User: The target is cell division protein SepF from Methanobrevibacter.

Target sequence: MSFIDTLKRSLGFDEETREPVTSEYADDILENDFYIAPEQPFYEIILIRPRTVDDMDYVFDQIVEENNPVIVDLAFLENEGPDPFQMAGEKIKILRKEYKAEAISLCKGPDKNMIILTPPRIKIIKKE

Starting antibody Fv: VH: QVQLKQSDAELVKPGASVKISCKASGYNFTRSAMHWVKQKPEQGLDWIGYIYPQSGFIKYNEKFKDKVTLTADKSSSTASMHLNSLTSEDSAVYFCKRMFRDHEYWGQGTTLTVSS VL: DILMTQSHKFMSTSVGDRVSITCKASQDVGNDLAWYQQKPGRSPKVLIYSARLRATGVPDRFTGSGSGTDFTLTISNVQSEDLTDYFCQQDYDDPWTFGVGTKLELK

Predicted structure:
């Protein structure tokens, strides 16, 4: 049970409720034909700690093609040679600016630097 | 193979309107922004704006807001730029441009000549 | 709008030389600076993004440096195909703006 599981459920519900006209009335209720059939079946929230800058290609594919949120731990790249952290940051900037993804820092510590990236249909809500 | 193919050169009269198109292939057209750029001879490049096809969101450079309308047709994977009330100042080469992951791709350019 | 100034419209060089092309922004743009190459009749090609990161497939002889307001594109061991136009562009703030370009010529 986790924050991630809650986020997954919310996103799937939203997409499912937006779809059309087609056969919602038939499903209503009734009984048990009661299944959840979202326009996207289910989301996965991916957790990855990239070890090379090329591992960020997987992050692109999850956000852009698979429509899955990704939690990225940048700590390994941050501790590598001179440029890998900046290169990863630039790929995240491209995801935000060109692909309309959202990115929010989750935590930063001695051995962690975690951000969550979400595709455009998944809104991150900050609670005070 | 990612490709951006633009429509052919146009020769038009002042006061007319024109549509320049950019057909995308080889990747997911709807999920990344399509930018447009103007280049006049001897002058640099001017960023016109972009459209994000999935939502239809458009951002214009204010310089072009009253001149240009951007559209996208998801079913044909084609972005288009409409220019209105043409003057000689609109004569230029126009490019479409977009990203695939961290790679930048440009169309071949469409030359617009506005002449009496 | 952020003005991007390339102080030399033309620069002469020889094959094998090292040449540096400069670009100055009218305000601090951090590292949000790209360098483009454009050959006659062709579309622009990005060489450097984020001030110093080489785009995929760009030869090592192209190096970007600088941050803030002053940026440099350095071409070591100039090749004949490098004798063309180079533009800087900032993507820090809207509207994104370009320098007017520097043309490298054979002296």
């Amino acid at each position: 049970m986790s924050f991630i599981d809650t986020l997954k459920r919310s996103l799937g519900f939203d997409e499912e409720t937006r779809e059309p006209v087609t056969s919602e009335y038939a499903d209503d209720i009734l009984e048990n034909d009661f299944y959840i059939a979202p326009e996207q079946p289910f989301y996965e929230i991916i957790l990855i700690r990239p070890r090379t800058v090329d591992d960020m290609d997987y992050v692109f594919d999850q956000i852009v093609e698979e429509n899955n949120p990704v939690i990225v731990d940048l700590a390994f790249l941050e501790n590598e040679g001179p440029d890998p952290f900046q290169m990863a940051g630039e790929k995240i900037k491209i995801l935000r600016k060109e692909y309309k993804a959202e990115a929010i820092s989750l935590c930063k510590g001695p051995d962690k630097n975690m951000i969550i990236l979400t595709p455009p249909r998944i809104k991150i809500i900050k609670k005070e | 193979q990612v490709q951006l193919k633009q429509s052919d050169a146009e020769l038009v009269k002042p006061g007319a309107s024109v549509k320049i198109s950019c057909k995308a292939s080889g990747y997911n057209f709807t999920r990344s922004a399509m930018h447009w750029v103007k280049q006049k001879p001897e002058q640099g490049l001017d960023w016109i704006g972009y459209i994000y096809p999935q939502s239809g969101f458009i951002k214009y450079n204010e310089k072009f807001k009253d001149k240009v309308t951007l559209t996208a047709d998801k079913s044909s994977s084609t972005a288009s730029m409409h220019l209105n009330s043409l003057t000689s100042e609109d004569s230029a080469v126009y490019f479409c441009k977009r990203m695939f992951r961290d790679h930048e791709y440009w169309g071949q350019g469409t030359t617009l000549t506005v002449s009496s | 709008d952020i003005l991007m100034t390339q102080s030399h419209k033309f620069m002469s060089t020889s094959v094998g030389d090292r040449v540096s092309i400069t670009c100055k922004a009218s305000q601090d743009v951090g590292n949000d600076l790209a360098w483009y190459q454009q050959k006659p009749g062709r579309s622009p090609k990005v060489l450097i993004y984020s001030a110093r990161l080489r785009a995929t497939g760009v030869p090592d002889r192209f190096t970007g440096s600088g941050s803030g307001t002053d940026f440099t594109l350095t071409i070591s061991n100039v090749q004949s195909e490098d004798l063309t136009d180079y533009f800087c562009q900032q993507d820090y703030d809207d509207p994104w703006t370009f320098g007017v370009g520097t043309k490298l010529e054979l002296k």

All structures and binding changes here are computed predictions, not measurements.

Numbering each chain sequentially, the first mutant swaps Y to W at VH position 50, D to E at VH 102 and L to I at VL 53. The old residues respectively hydrogen-bond to the target's K100, form a salt bridge with its K91 and rest against its Q86 and M87. Does this disrupt association?

Advisor: Yes, predicted association is severely disrupted. No reliable bound structure emerges, so these conservative-looking swaps can't be judged individually. The starting design remains the baseline.

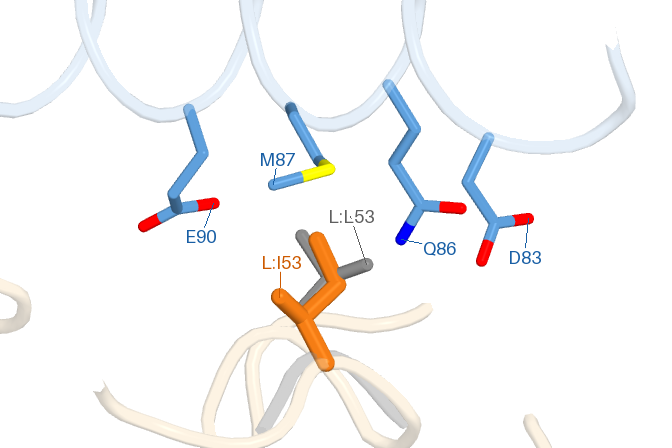
L to I at VL 53, overlaid on the earlier pose near target D83, Q86, M87 and E90, with the old side chain gray, the new orange and the target's residues blue. Throughout, dashed lines are the polar contacts of just the one model drawn; the text goes by what most predictions agree on, which may be fewer bonds.

User: Next come N to I at VH 28, Y to R at VL 49 and D to N at VL 91. The old residues respectively graze target V64 and E65, lie against E90 and pair with K93. True or false: this is predicted to bind less well than the baseline.

Advisor: True, predicted binding is far weaker. The pose is again too uncertain to show new contacts. Removing the charge facing target K93 may contribute, but no swap is tested alone.

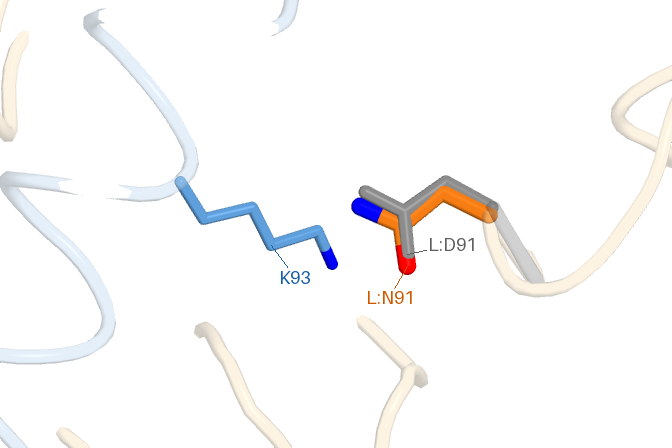
D to N at VL 91, overlaid on the earlier pose beside target K93.

User: I'm considering ordering W to R at VL 96, where the tryptophan only brushes target E98. Is it expected to bind better or worse?

Advisor: Better, according to the prediction. The arginine forms a salt bridge with target E98. The gain could come from that pairing or from removing a bulky ring beside a charged group. This becomes the baseline.

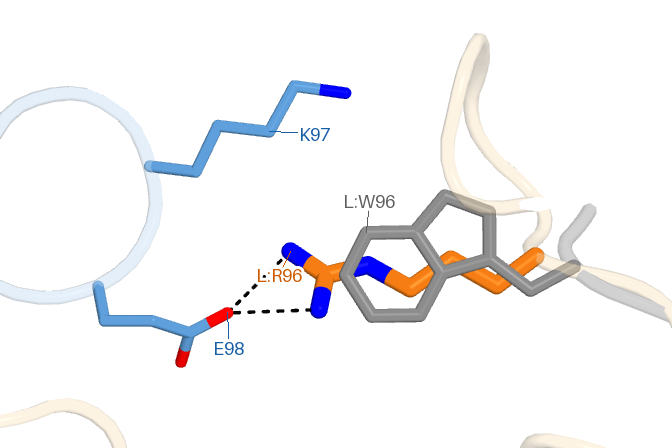
W to R at VL 96, with target K97 and E98.

User: In VH's first binding loop, take R to K at 31, S to V at 32 and A to L at 33. R31 hydrogen-bonds to the backbone of target V64 and E65, S32 touches target Y99, and A33 shares a backbone hydrogen bond with target E98. Would I regret ordering this?

Advisor: No, predicted binding improves. VH K31 keeps the bond to target V64, V32 touches target E98 and Y99, and L33 retains its backbone bond while nestling against target E98 and K100. Added nonpolar contact plausibly outweighs lost bonds, including those from VH Y50 and Y52, though credit can't be divided. All three swaps carry forward.

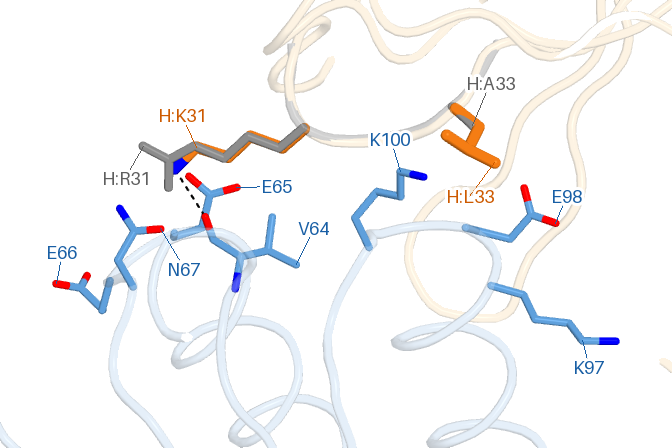
R to K at VH 31 and A to L at VH 33, with target V64, E65, K97, E98 and K100.

User: Would V to A at VH 32 plus F to D at VH 57 be expected to raise or lower binding? The valine contacts target E98 and Y99, while the phenylalanine skims K100.

Advisor: Raise it, the prediction suggests. VH A32 still touches target Y99, and VH D57 gains a salt bridge with target K100. An acid seems a better partner for that lysine than a ring, although both swaps could matter. This is the new baseline.

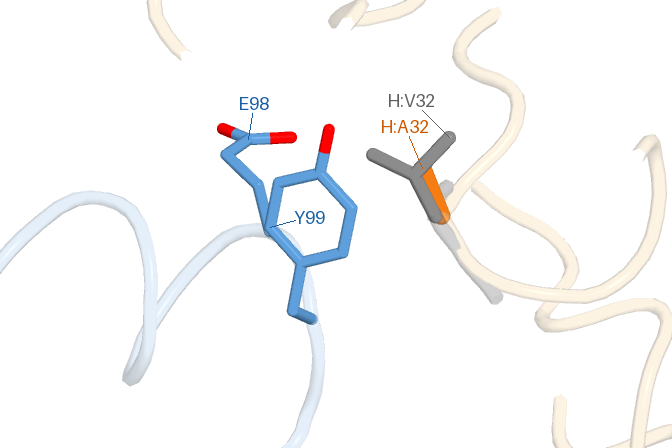
V to A at VH 32, with target E98 and Y99.

User: Now L to Q at VH 33, R to T at VL 52 and Y to D at VL 92. The leucine lies against target E98 and K100, the arginine engages D83 and Q86, and the tyrosine's backbone bonds to K97. Is stronger binding predicted?

Advisor: No, predicted binding weakens. VH Q33 adds a bond to target K97's backbone but loses contact with K100. VL T52 keeps a bond to target Q86 without the D83 salt bridge, and VL D92 keeps the backbone bond. Losing leucine's packing is one possible cause among several.

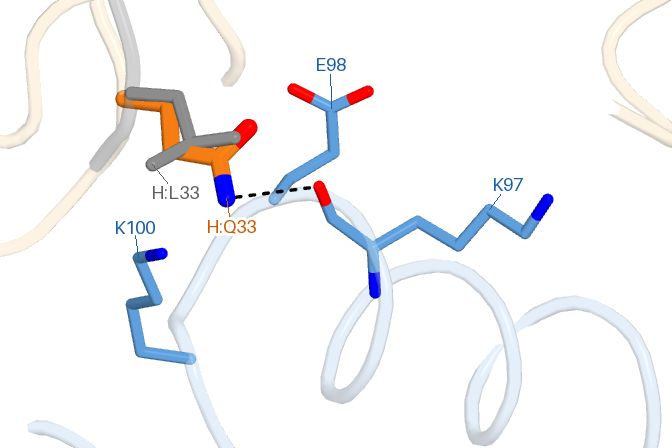
L to Q at VH 33, with target K97, E98 and K100.

User: Do H to E at VH 35 and Y to S at VL 92 disrupt association? The histidine hydrogen-bonds to target E98, and the tyrosine has its backbone bond to K97.

Advisor: Yes, association is predicted to suffer. VL S92 preserves the backbone bond, but VH E35 puts a negative charge beside target E98. Repulsion is the likely problem, though losing the tyrosine could also count.

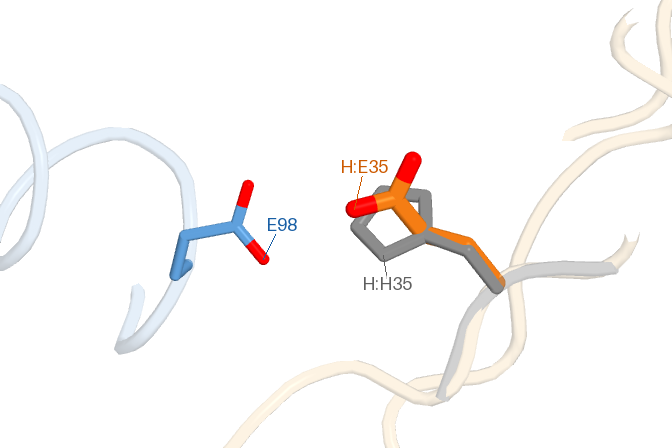
H to E at VH 35 beside target E98, with the old binder overlaid on the new pose.

User: Consider D to L at VH 57 and R to Q at VL 52, whose current residues form salt bridges with target K100 and D83 respectively. True or false: modelled binding falls below the baseline.

Advisor: True, and the predicted drop is large. VH L57 hardly reaches target K100, while VL Q52 keeps only a hydrogen bond to Q86. Both bridges vanish, as does VL Y92's bond to target K97. The losses needn't contribute equally.

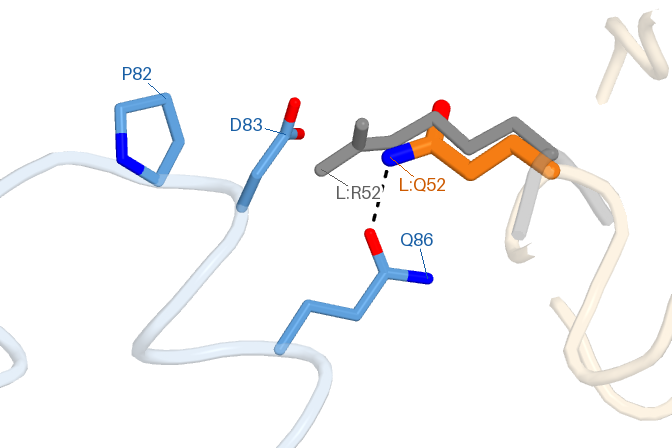
R to Q at VL 52, with target P82, D83 and Q86.

User: Suppose I order M to Y at VH 99. The methionine sits against target I94, E98 and Y99, and its backbone bonds to that tyrosine. Better or worse?

Advisor: Neither, predicted binding is about the same. The ring covers the same residues, though without the backbone bond, so this patch apparently accepts either large side chain. The baseline keeps methionine.

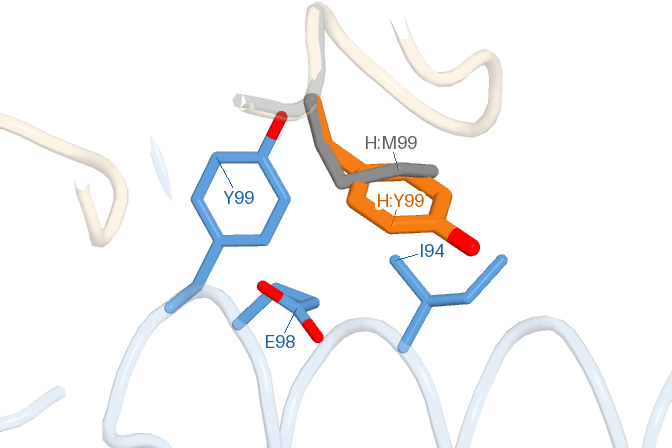
M to Y at VH 99, with target I94, E98 and Y99.

User: Is S to D at VH 55 something I'd regret ordering? The serine has no consistent target contact.

Advisor: Not really, binding is expected to be unchanged. The aspartate finds no partner either, which probably explains why the added charge achieves nothing. Serine stays.

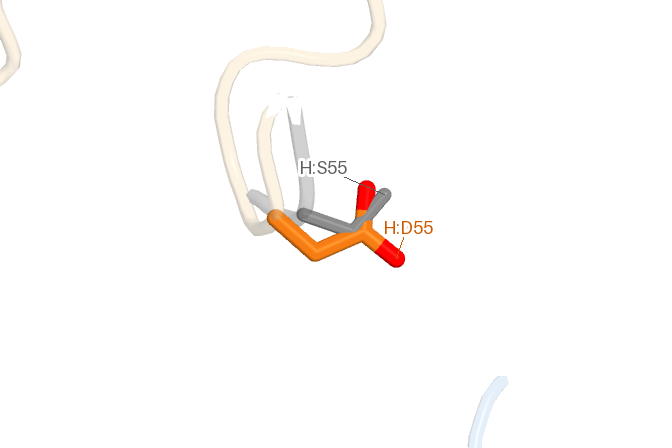
S to D at VH 55, with no target residue close enough to draw.

User: Is D to N at VL 32 predicted to raise or lower binding? The aspartate forms a salt bridge with target K93 but also sits near E90.

Advisor: Neither, it is expected to leave binding unchanged. Asparagine hydrogen-bonds to target K93, and VH N28 gains a bond to target E65. Relief of repulsion from E90 may offset the lost bridge. The baseline stands.

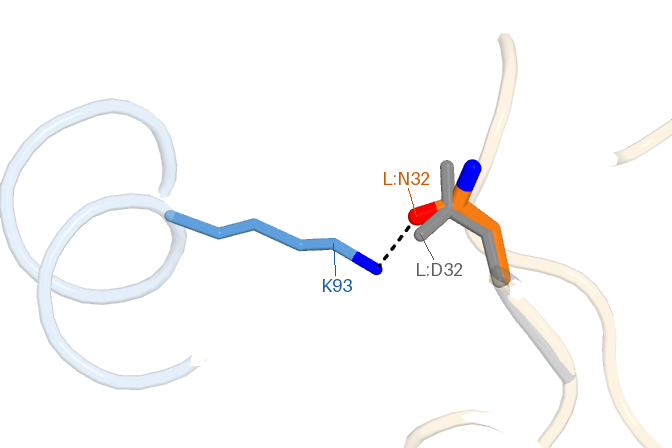
D to N at VL 32, with target K93.

User: Does D to F at VH 57 alone strengthen predicted binding? The aspartate currently pairs with target K100.

Advisor: No, modelled binding weakens. The restored phenylalanine makes only glancing contact with target K100. This isolates position 57 and suggests that its salt bridge helps, consistent with the earlier drop in the mutant carrying leucine there.

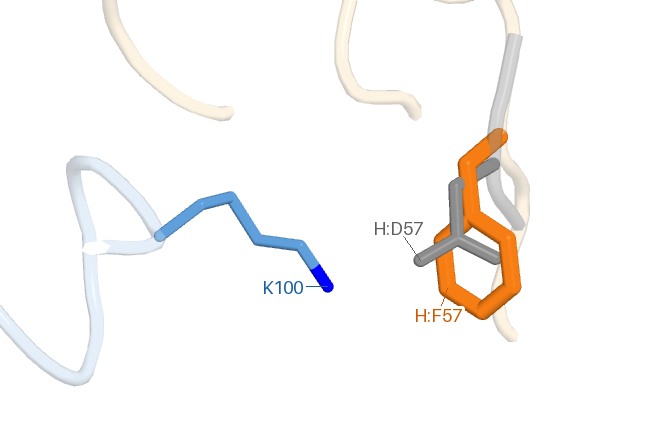
D to F at VH 57, with target K100.

User: Does R to H at VL 96 disrupt association? The arginine has the salt bridge with target E98.

Advisor: No, predicted association is essentially unaffected, although histidine makes no lasting target contact. The bridge therefore looks dispensable, and the earlier gain may owe more to removing tryptophan. The baseline retains arginine.

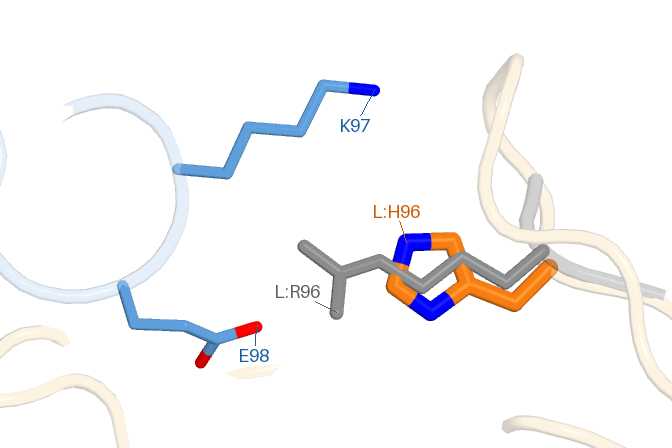
R to H at VL 96, with target K97 and E98.

User: Take R to N at VL 52, where arginine pairs with target D83 and hydrogen-bonds to Q86. True or false: computed binding falls.

Advisor: False, it is predicted to bind about as well. Asparagine keeps the bond to target Q86 and loses the bridge. Threonine and glutamine did likewise, so those mutants' declines may stem from their accompanying swaps. The baseline is unchanged.

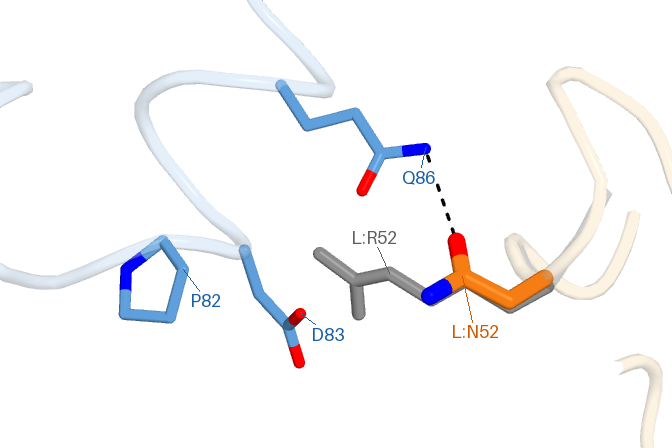
R to N at VL 52, with target P82, D83 and Q86.

User: What if I order Y to F at VH 27, where the tyrosine just grazes target E65? Better or worse?

Advisor: Neither, the prediction is about the same. Phenylalanine has no stable target contact, so the hydroxyl presumably adds little. The swap isn't kept.

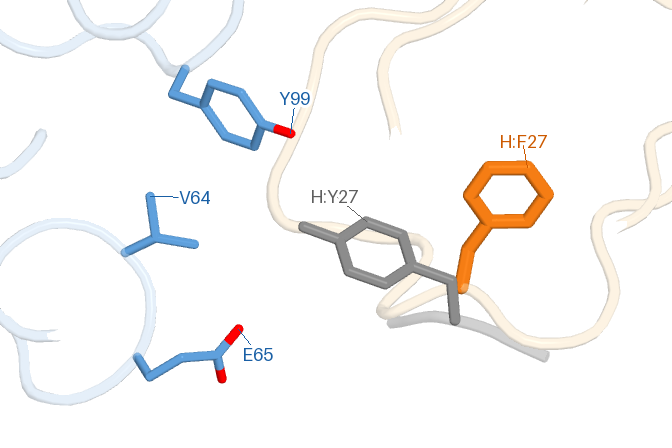
Y to F at VH 27, with target V64, E65 and Y99.

User: Which design is best overall, and what does this target want?

Advisor: The fifth mutant is best, with a confidently modelled interface and far better predicted binding than the start. It carries K31, A32, L33 and D57 in VH, and R96 in VL.

Final sequence: VH: QVQLKQSDAELVKPGASVKISCKASGYNFTKALMHWVKQKPEQGLDWIGYIYPQSGDIKYNEKFKDKVTLTADKSSSTASMHLNSLTSEDSAVYFCKRMFRDHEYWGQGTTLTVSS VL: DILMTQSHKFMSTSVGDRVSITCKASQDVGNDLAWYQQKPGRSPKVLIYSARLRATGVPDRFTGSGSGTDFTLTISNVQSEDLTDYFCQQDYDDPRTFGVGTKLELK

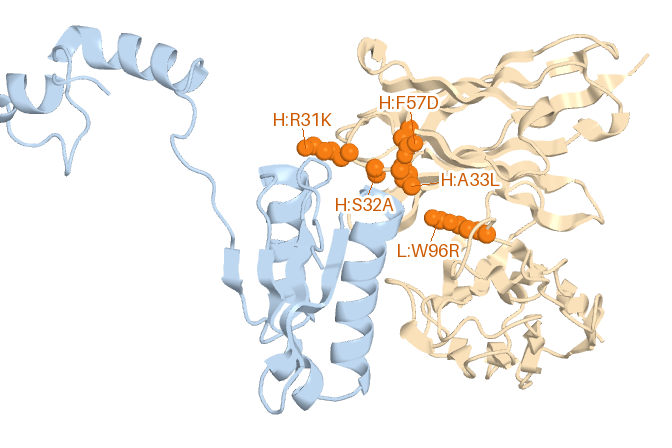
The final complex, with the target pale blue, the binder pale orange and side chains that differ from the start as orange spheres.

The predictions favor close coverage of target E98, Y99 and K100. The clearest preference is for aspartate at VH 57, facing K100. Leucine at VH 33 for packing and histidine at VH 35 for hydrogen bonding also look favorable, though neither is tested alone. VH 99 accepts methionine or tyrosine, and VL 96 does well with arginine or histidine in place of tryptophan.

Around that center, the modelled interface pairs VH R101 with target D61, VH D102 with target K91, and VL D91 with target K93, while VL Y49, S50 and L53 cover the helix bearing target Q86, M87 and E90. The charges at VL 32 and 52 each appear optional when asparagine preserves a hydrogen bond.

The predictions argue against a nonpolar residue at VH 57 and, less directly, against an acid beside target E98 or changing several established contacts at once.